Scientist: How does a nanobody grip a largely helical surface where charged arginines lie among greasy side chains? The target is an MmcB family DNA repair protein from Maricaulis: MSRDDVASTANPLIDDAQALTRGAARLLWHMGYSAVPEFSLPDGRRADLAALGRKGEITIIEIKSGLADFRADSKWTNYAGYCDRLYFAVSERFPRDVIPDDAGLIIADGFGGAIVRESPILKLAPARRKALTLRFARAAADRLMRVGEPSADTASTAD

The starting nanobody, numbered sequentially rather than by an antibody scheme, is: QVQLQESGGGLVQAGGSLRLSCAASGSISSIDEMGWYRQAPGKQRELVAVISSGGAGYADSVKGRFTISRDNAKNTVYLQMDSLRPEDTAVYYCNALKSRLLFLFYWGQGTQVTVSS

A model of the two together, with the target as the first chain:
Amino acid sequence: MSRDDVASTANPLIDDAQALTRGAARLLWHMGYSAVPEFSLPDGRRADLAALGRKGEITIIEIKSGLADFRADSKWTNYAGYCDRLYFAVSERFPRDVIPDDAGLIIADGFGGAIVRESPILKLAPARRKALTLRFARAAADRLMRVGEPSADTASTAD
Amino acid sequence: QVQLQESGGGLVQAGGSLRLSCAASGSISSIDEMGWYRQAPGKQRELVAVISSGGAGYADSVKGRFTISRDNAKNTVYLQMDSLRPEDTAVYYCNALKSRLLFLFYWGQGTQVTVSS
């Protein structure tokens, strides 16, 4: 049958870092979490995704688009002090047996994702939880103001 | 800041076809992805299909039967639904995602699709 008016041969989703991030974020949203990308931590590091649960659970997700990306990142263990749960999000084609079992695992693509291994519960100190929750709230509120700026949308087309 | 308007829903017999449309307006230049969700009575809303500059993706339940496509000149996304089954009966919602600074979801009002046996 000819469906020539439709690009039904549309390319499959690319498994790049941005696609994985959208899929992981969509998974988190459906689970009832509130997530932000590129979350600044007090020590100056930046998590790929941070998510806040209804009861104040803090989850960090690190996006790894490939094995070379994972092997180059020796800093991932530093996130464990800033969350209740830590996940890696990788594509279905990623060799997931290299992911340490002291972190959780999400398989994602641009469509969505699934938790295939639950993160162990990391012990987040109460004072650190309070500080991170405040940081999360301020980051989200400040970014919301910038998303609404007229120059942000109009300037994005300039080049 | 993004408005989404769905159309094309209705009643169709099993094995039939429908084409849904979703026109986007407002601050649309920063939209990273558009897609379709559906919600059947008593069930949770589920993602059906997405389209971005990186391609298209589908739920397993609709692969091979549904096709998402995009007309950039009209800022419109389509969902061609073929070989429809009674279990496809749901309200279908258009969705847009901006993801640069925050994850911002925008929703249409929904359009009813009813597939009779």
């Amino acid at each position: 049958m000819s469906r020539d008016d439709v690009a039904s041969t549309a390319n499959p989703l690319i498994d790049d870092a941005q696609a994985l991030t959208r899929g992981a974020a969509r998974l988190l949203w459906h689970m009832g979490y509130s997530a932000v990308p590129e979350f600044s931590l007090p020590d100056g590091r930046r998590a790929d995704l941070a998510a806040l649960g209804r009861k104040g659970e803090i989850t960090i997700i690190e996006i790894k688009s490939g094995l070379a990306d994972f092997r180059a990142d020796s800093k991932w263990t530093n996130y464990a002090g800033y969350c209740d749960r830590l996940y890696f999000a990788v594509s279905e084609r990623f060799p997931r047996d290299v992911i340490p079992d002291d972190a959780g695992l999400i398989i994602a693509d641009g469509f969505g994702g699934a938790i295939v291994r639950e993160s162990p519960i990391l012990k987040l100190a109460p004072a650190r939880r309070k500080a991170l929750t405040l940081r999360f709230a301020r980051a989200a509120a400040d970014r919301l103001m910038r998303v609404g700026e007229p120059s942000a949308d109009t300037a994005s087309t300039a080049d | 800041q993004v408005q989404l308007q769905e159309s094309g829903g209705g009643l169709v017999q099993a094995g039939g076809s429908l084409r849904l449309s979703c026109a986007a307006s407002g601050s649309i230049s920063s939209i990273d992805e558009m897609g379709w969700y559906r919600q059947a009575p008593g069930k949770q809303r589920e993602l059906v299909a997405v389209i971005s500059s990186g391609g298209a993706g589908y739920a397993d339940s609709v692969k091979g039967r549904f096709t998402i496509s995009r007309d950039n000149a009209k800022n419109t996304v389509y969902l061609q639904m073929d070989s429809l089954r009674p279990e496809d009966t749901a309200v279908y919602y258009c969705n847009a995602l901006k993801s640069r600074l925050l994850f911002l979801f925008y929703w249409g009002q929904g359009t009813q699709v009813t597939v009779s046996s």

Colleague: It has to satisfy charges while burying nonpolar surface. Every structure and binding effect here is computed, not measured.

Scientist: Does S29H/F103L bind more tightly or more loosely than the start?

Colleague: Far more loosely, by prediction. Binder F103, in CDR3, fills a mostly nonpolar pocket of target T21, A25, A35, V36, P37 and L49, while S29 in CDR1 only grazes target D153. Leucine may underfill the pocket, but the variant has no reliable pose to check.

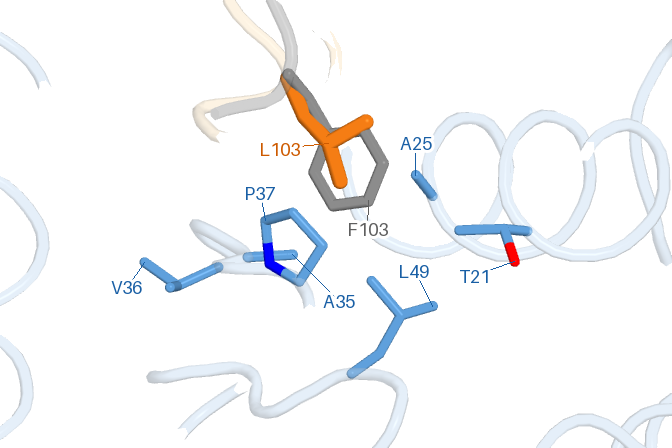
F103L beside target T21, A25, P37 and L49, with the old side chain gray, the new one orange and target residues blue. These views use one predicted model apiece and draw its polar contacts as dashes; the text goes by what most predictions agree on, which may be fewer bonds.

Scientist: Which way does binding move with S29N/F103R?

Colleague: Sharply downward in the prediction, again without a trustworthy pose. Burying a charge in that pocket is probably costly, though position 29 changes too.

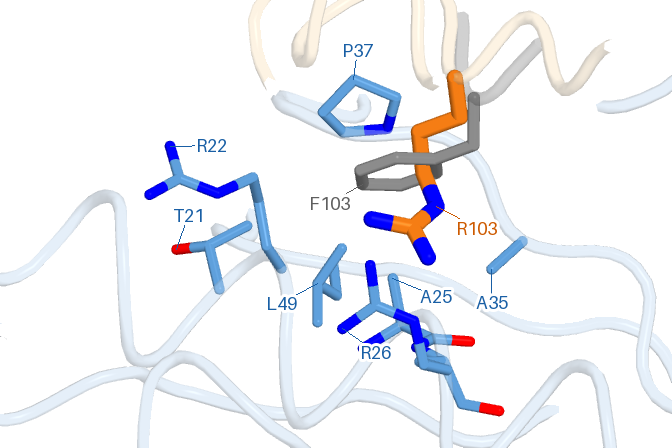
F103R, laid onto the earlier pose, near target A25, A35, P37 and L49.

Scientist: Would Y58Q/F105I bind less well?

Colleague: Yes, much less well, as modelled. Binder Y58 in CDR2 only brushes target F111, but F105 in CDR3 rests against target W29. Losing that aromatic pairing may be the cost, although the new pose is too uncertain to tell.

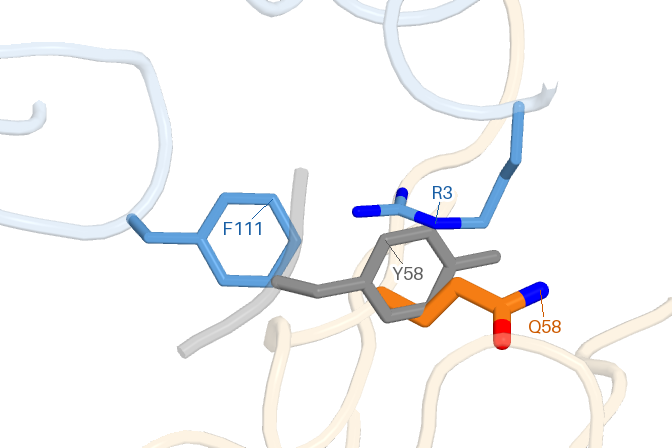
Y58Q with target R3 and F111.

Scientist: Does L101T/L104F raise, lower or preserve binding?

Colleague: It greatly lowers predicted binding. Both CDR3 leucines lie against target V147, and L101 also touches target R146 and hydrogen-bonds through its backbone to R143. Threonine offers less nonpolar surface and phenylalanine may crowd, but no dependable pose emerges.

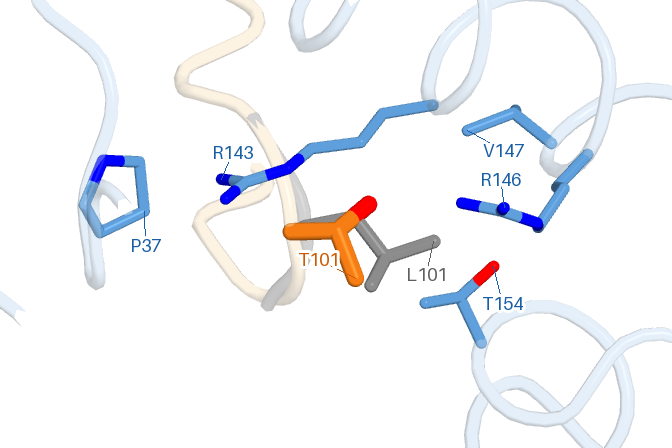
L101T near target R143, R146 and V147.

Scientist: Briefly, G55Y/L102I and binding?

Colleague: Predicted binding improves, making this the working design. In CDR2, glycine merely skims target N11 to L13, whereas tyrosine covers target G110 and F111 and hydrogen-bonds to the F111 backbone. In CDR3, I102 keeps target R143 and L144 but leaves A140. The tyrosine plausibly offsets the lost backbone bonds from binder G54 and A56 to target I14 and N11, though neither mutation is tested alone.

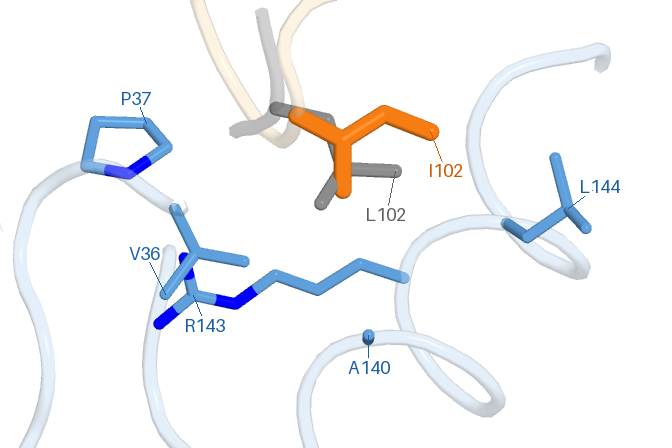
L102I near target A140, R143 and L144.

Scientist: Is L101F/I102T tighter or looser than that?

Colleague: Much looser, in the model. Binder position 101 keeps target R143 but loses R146, A155 and T157, and the smaller, polar T102 loses target L144. This patch seems to suit aliphatic side chains.

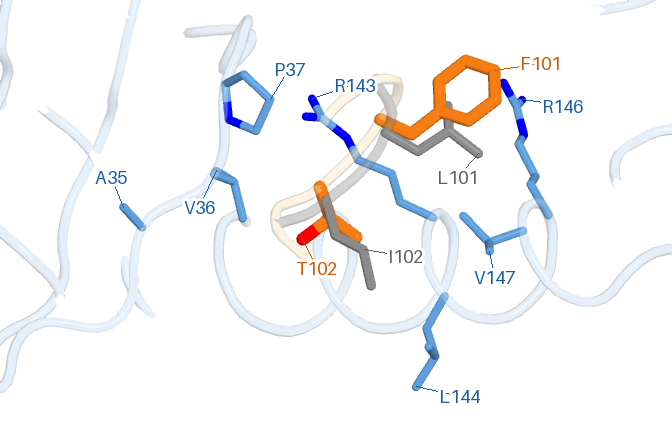
L101F/I102T near target R143, L144 and R146.

Scientist: Where does binding go with Y55G/I102L/F105W?

Colleague: Steeply down, by prediction. The pose shifts, and binder G55 makes no lasting contact, although L102 regains target A140 and W105 still meets target W29. This undoes both accepted mutations while enlarging residue 105, so the cause is ambiguous.

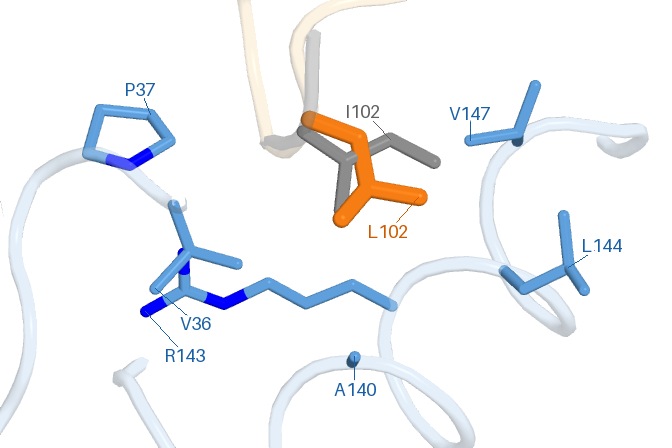
I102L near target A140, R143 and L144.

Scientist: Would E33D/G54R weaken binding?

Colleague: No, it is expected to bind better and becomes the working design. In CDR1, the shorter D33 stops packing against target R22 but keeps the salt bridges to R22 and R26. In CDR2, R54 pairs with target D16, where glycine had no stable contact. That added charge pair may outweigh losses such as binder Y55's bond to the target F111 backbone.

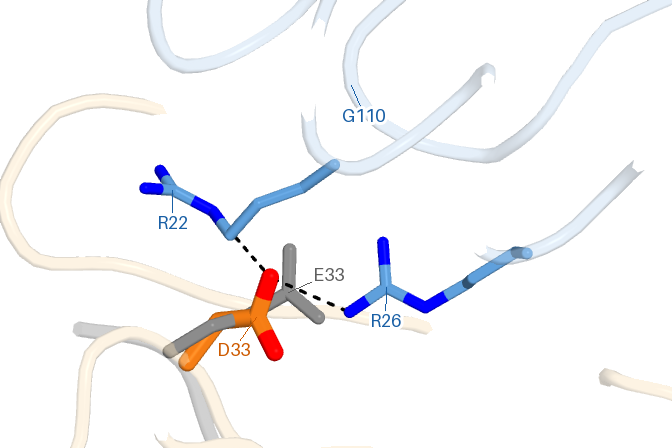
E33D with target R22 and R26.

Scientist: Does V50P/Y55R raise, lower or preserve binding?

Colleague: It lowers computed binding considerably. Binder Y55 now sits against target A19 and G110 and hydrogen-bonds to R22. Arginine gives these up for target F111, and the pose moves. P50 still touches F111, but proline may strain its strand, and R55 may be unwelcome near the target's arginines.

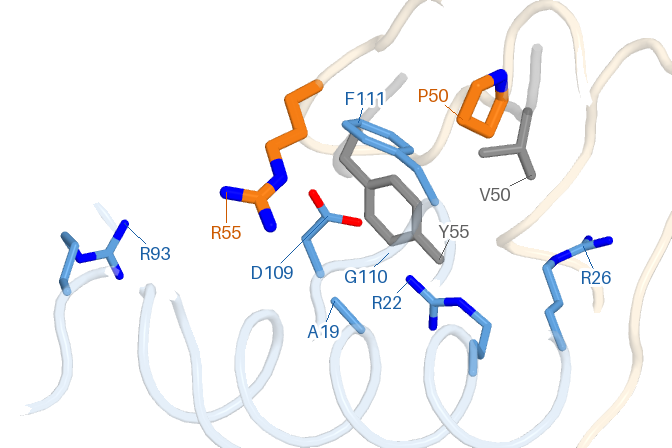
V50P/Y55R near target A19, R22, G110 and F111.

Scientist: G57I/Y58L, in short?

Colleague: No real predicted effect, so the working design stays. Binder I57 reaches target D109, G110 and F111, which glycine hardly did, while position 58 remains peripheral. The salt bridge to target R22 passes from binder D33 to D32. Extra contact need not bring a gain.

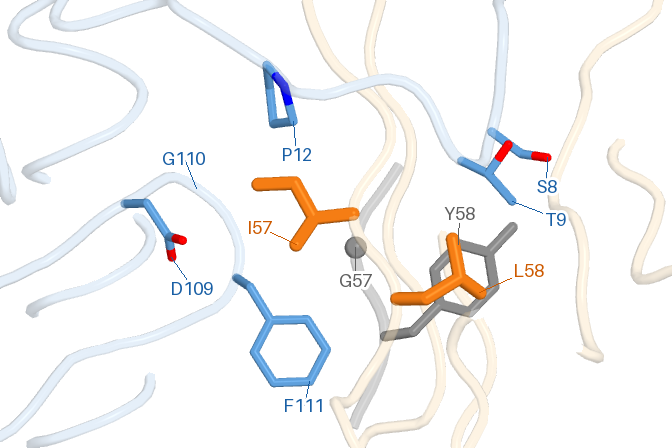
G57I/Y58L near target D109, G110 and F111.

Scientist: Does Y58L/L104V bind more tightly or more loosely?

Colleague: Neither; it is modelled to bind about as well and is not kept. Binder L58 still only brushes target F111. The shorter V104 loses target V147, while framework Y37 gains target H30. Leucine's contact at 104 looks dispensable, or at least replaceable.

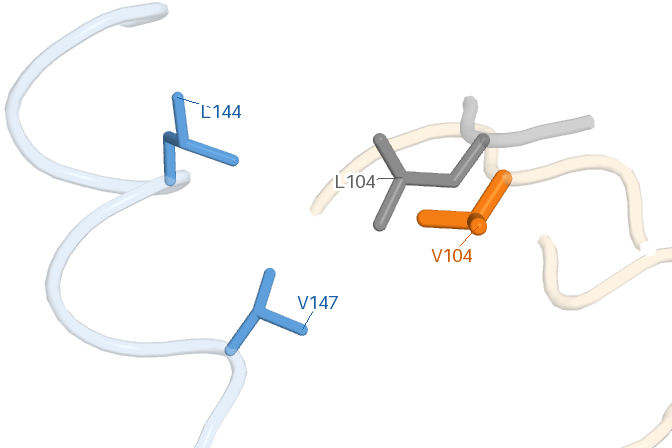
L104V with target L144 and V147.

Scientist: Which way does L97M/S99V/R100N move binding?

Colleague: The prediction stays flat, and the working design stands. In CDR3, M97 adds target R26 to leucine's contact with R22, V99 touches R22 as serine did, and position 100 remains marginal. These swaps seem to cover little new surface.

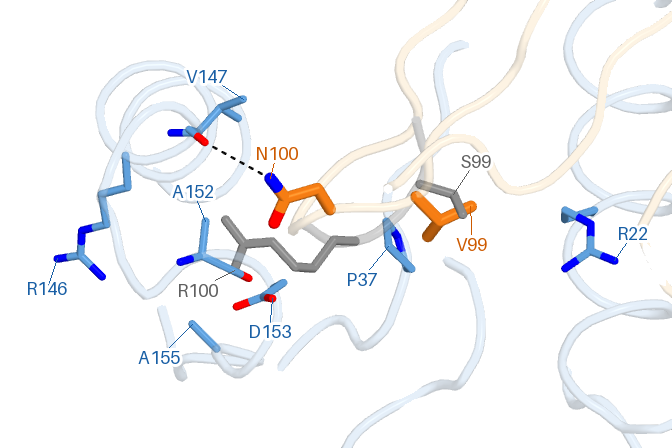
S99V/R100N near target R22, V147 and D153.

Scientist: Would D32I/F103Y bind less well?

Colleague: Yes, far less well, by prediction. Binder I32 touches target R22 as aspartate did, though without its charge. Y103 keeps target A25 and P37 but loses A35, V36 and L49, and the pose shifts. The pocket probably has no place for a hydroxyl, although position 32 may contribute.

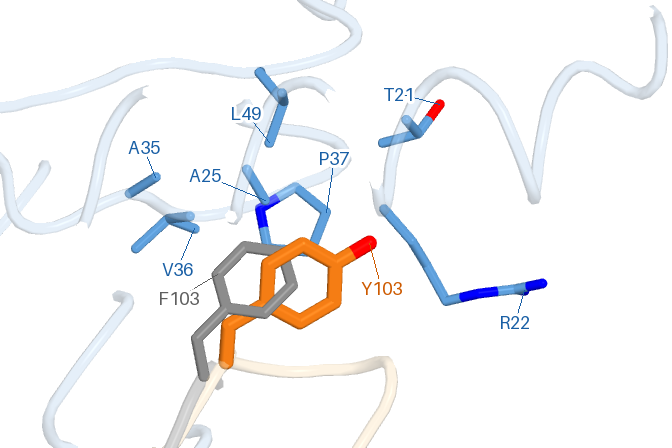
F103Y near target A25, A35, P37 and L49.

Scientist: Does Y55F/A59V raise, lower or preserve binding?

Colleague: It roughly preserves predicted binding and is not carried forward. Binder F55 keeps target G110 but loses A19 and the hydrogen bond to R22, while V59 in CDR2 slips away from target F111. The ring at 55 may matter more than its hydroxyl.

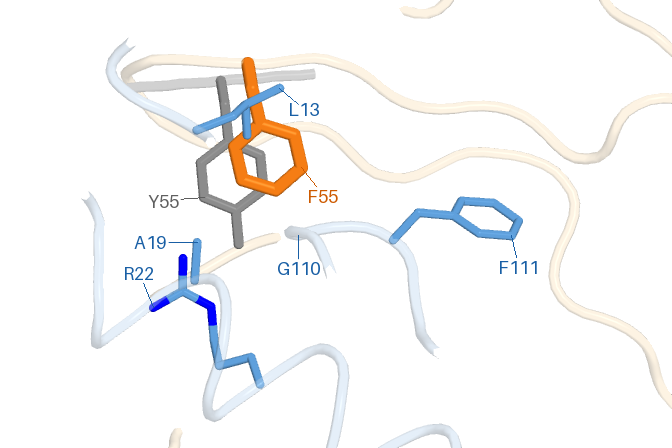
Y55F near target A19, R22 and G110.

Scientist: Briefly, L97F/K98V/S99W and binding?

Colleague: It improves in the prediction, and the mutations are kept. Binder F97 extends from target R22 to A25 and R26, and W99 trades R22 for Q18, T21 and P37. Position 98 has no steady contact either way. Broad rings lying across the helix and its arginine stems plausibly outweigh CDR3's lost contacts with target V147, though the mutations' shares are unknown.

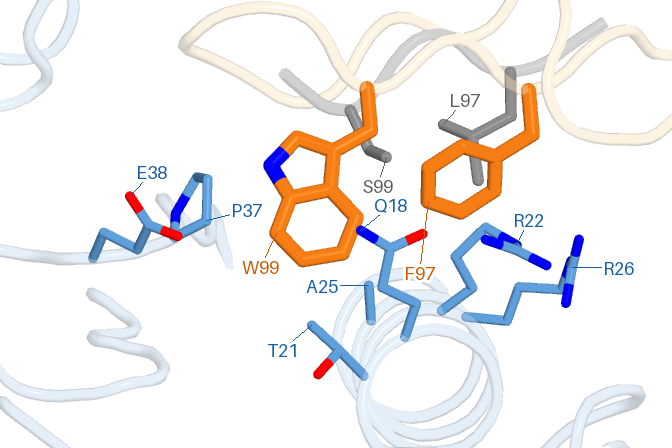
L97F/S99W near target Q18, T21, R22, A25, R26 and P37.

Scientist: Which design is best overall?

Colleague: That one, carrying E33D/G54R/G55Y/L97F/K98V/S99W/L102I. It has a confidently modelled interface and is predicted to bind far better than the start: QVQLQESGGGLVQAGGSLRLSCAASGSISSIDDMGWYRQAPGKQRELVAVISSRYAGYADSVKGRFTISRDNAKNTVYLQMDSLRPEDTAVYYCNAFVWRLIFLFYWGQGTQVTVSS

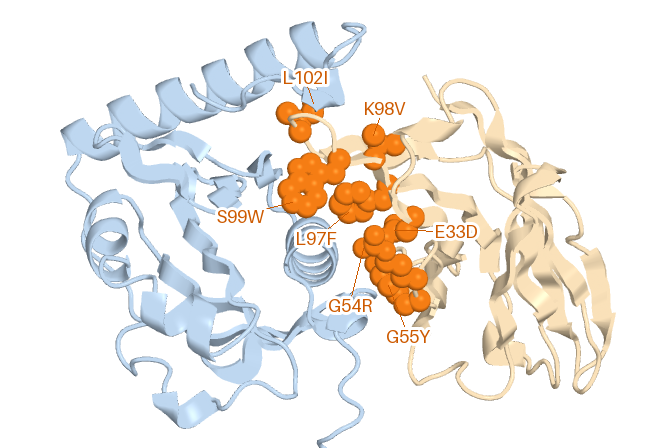
The final complex, with the target pale blue, the binder pale orange and side chains that differ from the start as orange spheres.

Scientist: What does this target want from a binder?

Colleague: The predictions favor phenylalanine at binder 103 for the pocket around target A25, P37 and L49, and aliphatic residues at 101 and 102 against target R143, L144 and R146. They favor large aromatics at binder 97 and 99 along the helix bearing target R22, a ring at 55 by target G110, and keeping F105 against target W29. Charges do best when matched, with binder D33 facing target R22 and R26, and binder R54 facing target D16.

Binder positions 58 and 100 look more forgiving. The predictions argue against shrinking residue 103 or making it polar, putting threonine at 101 or 102, and combining proline at 50 with arginine at 55. Because the mutations come in groups, each single-position preference remains an inference.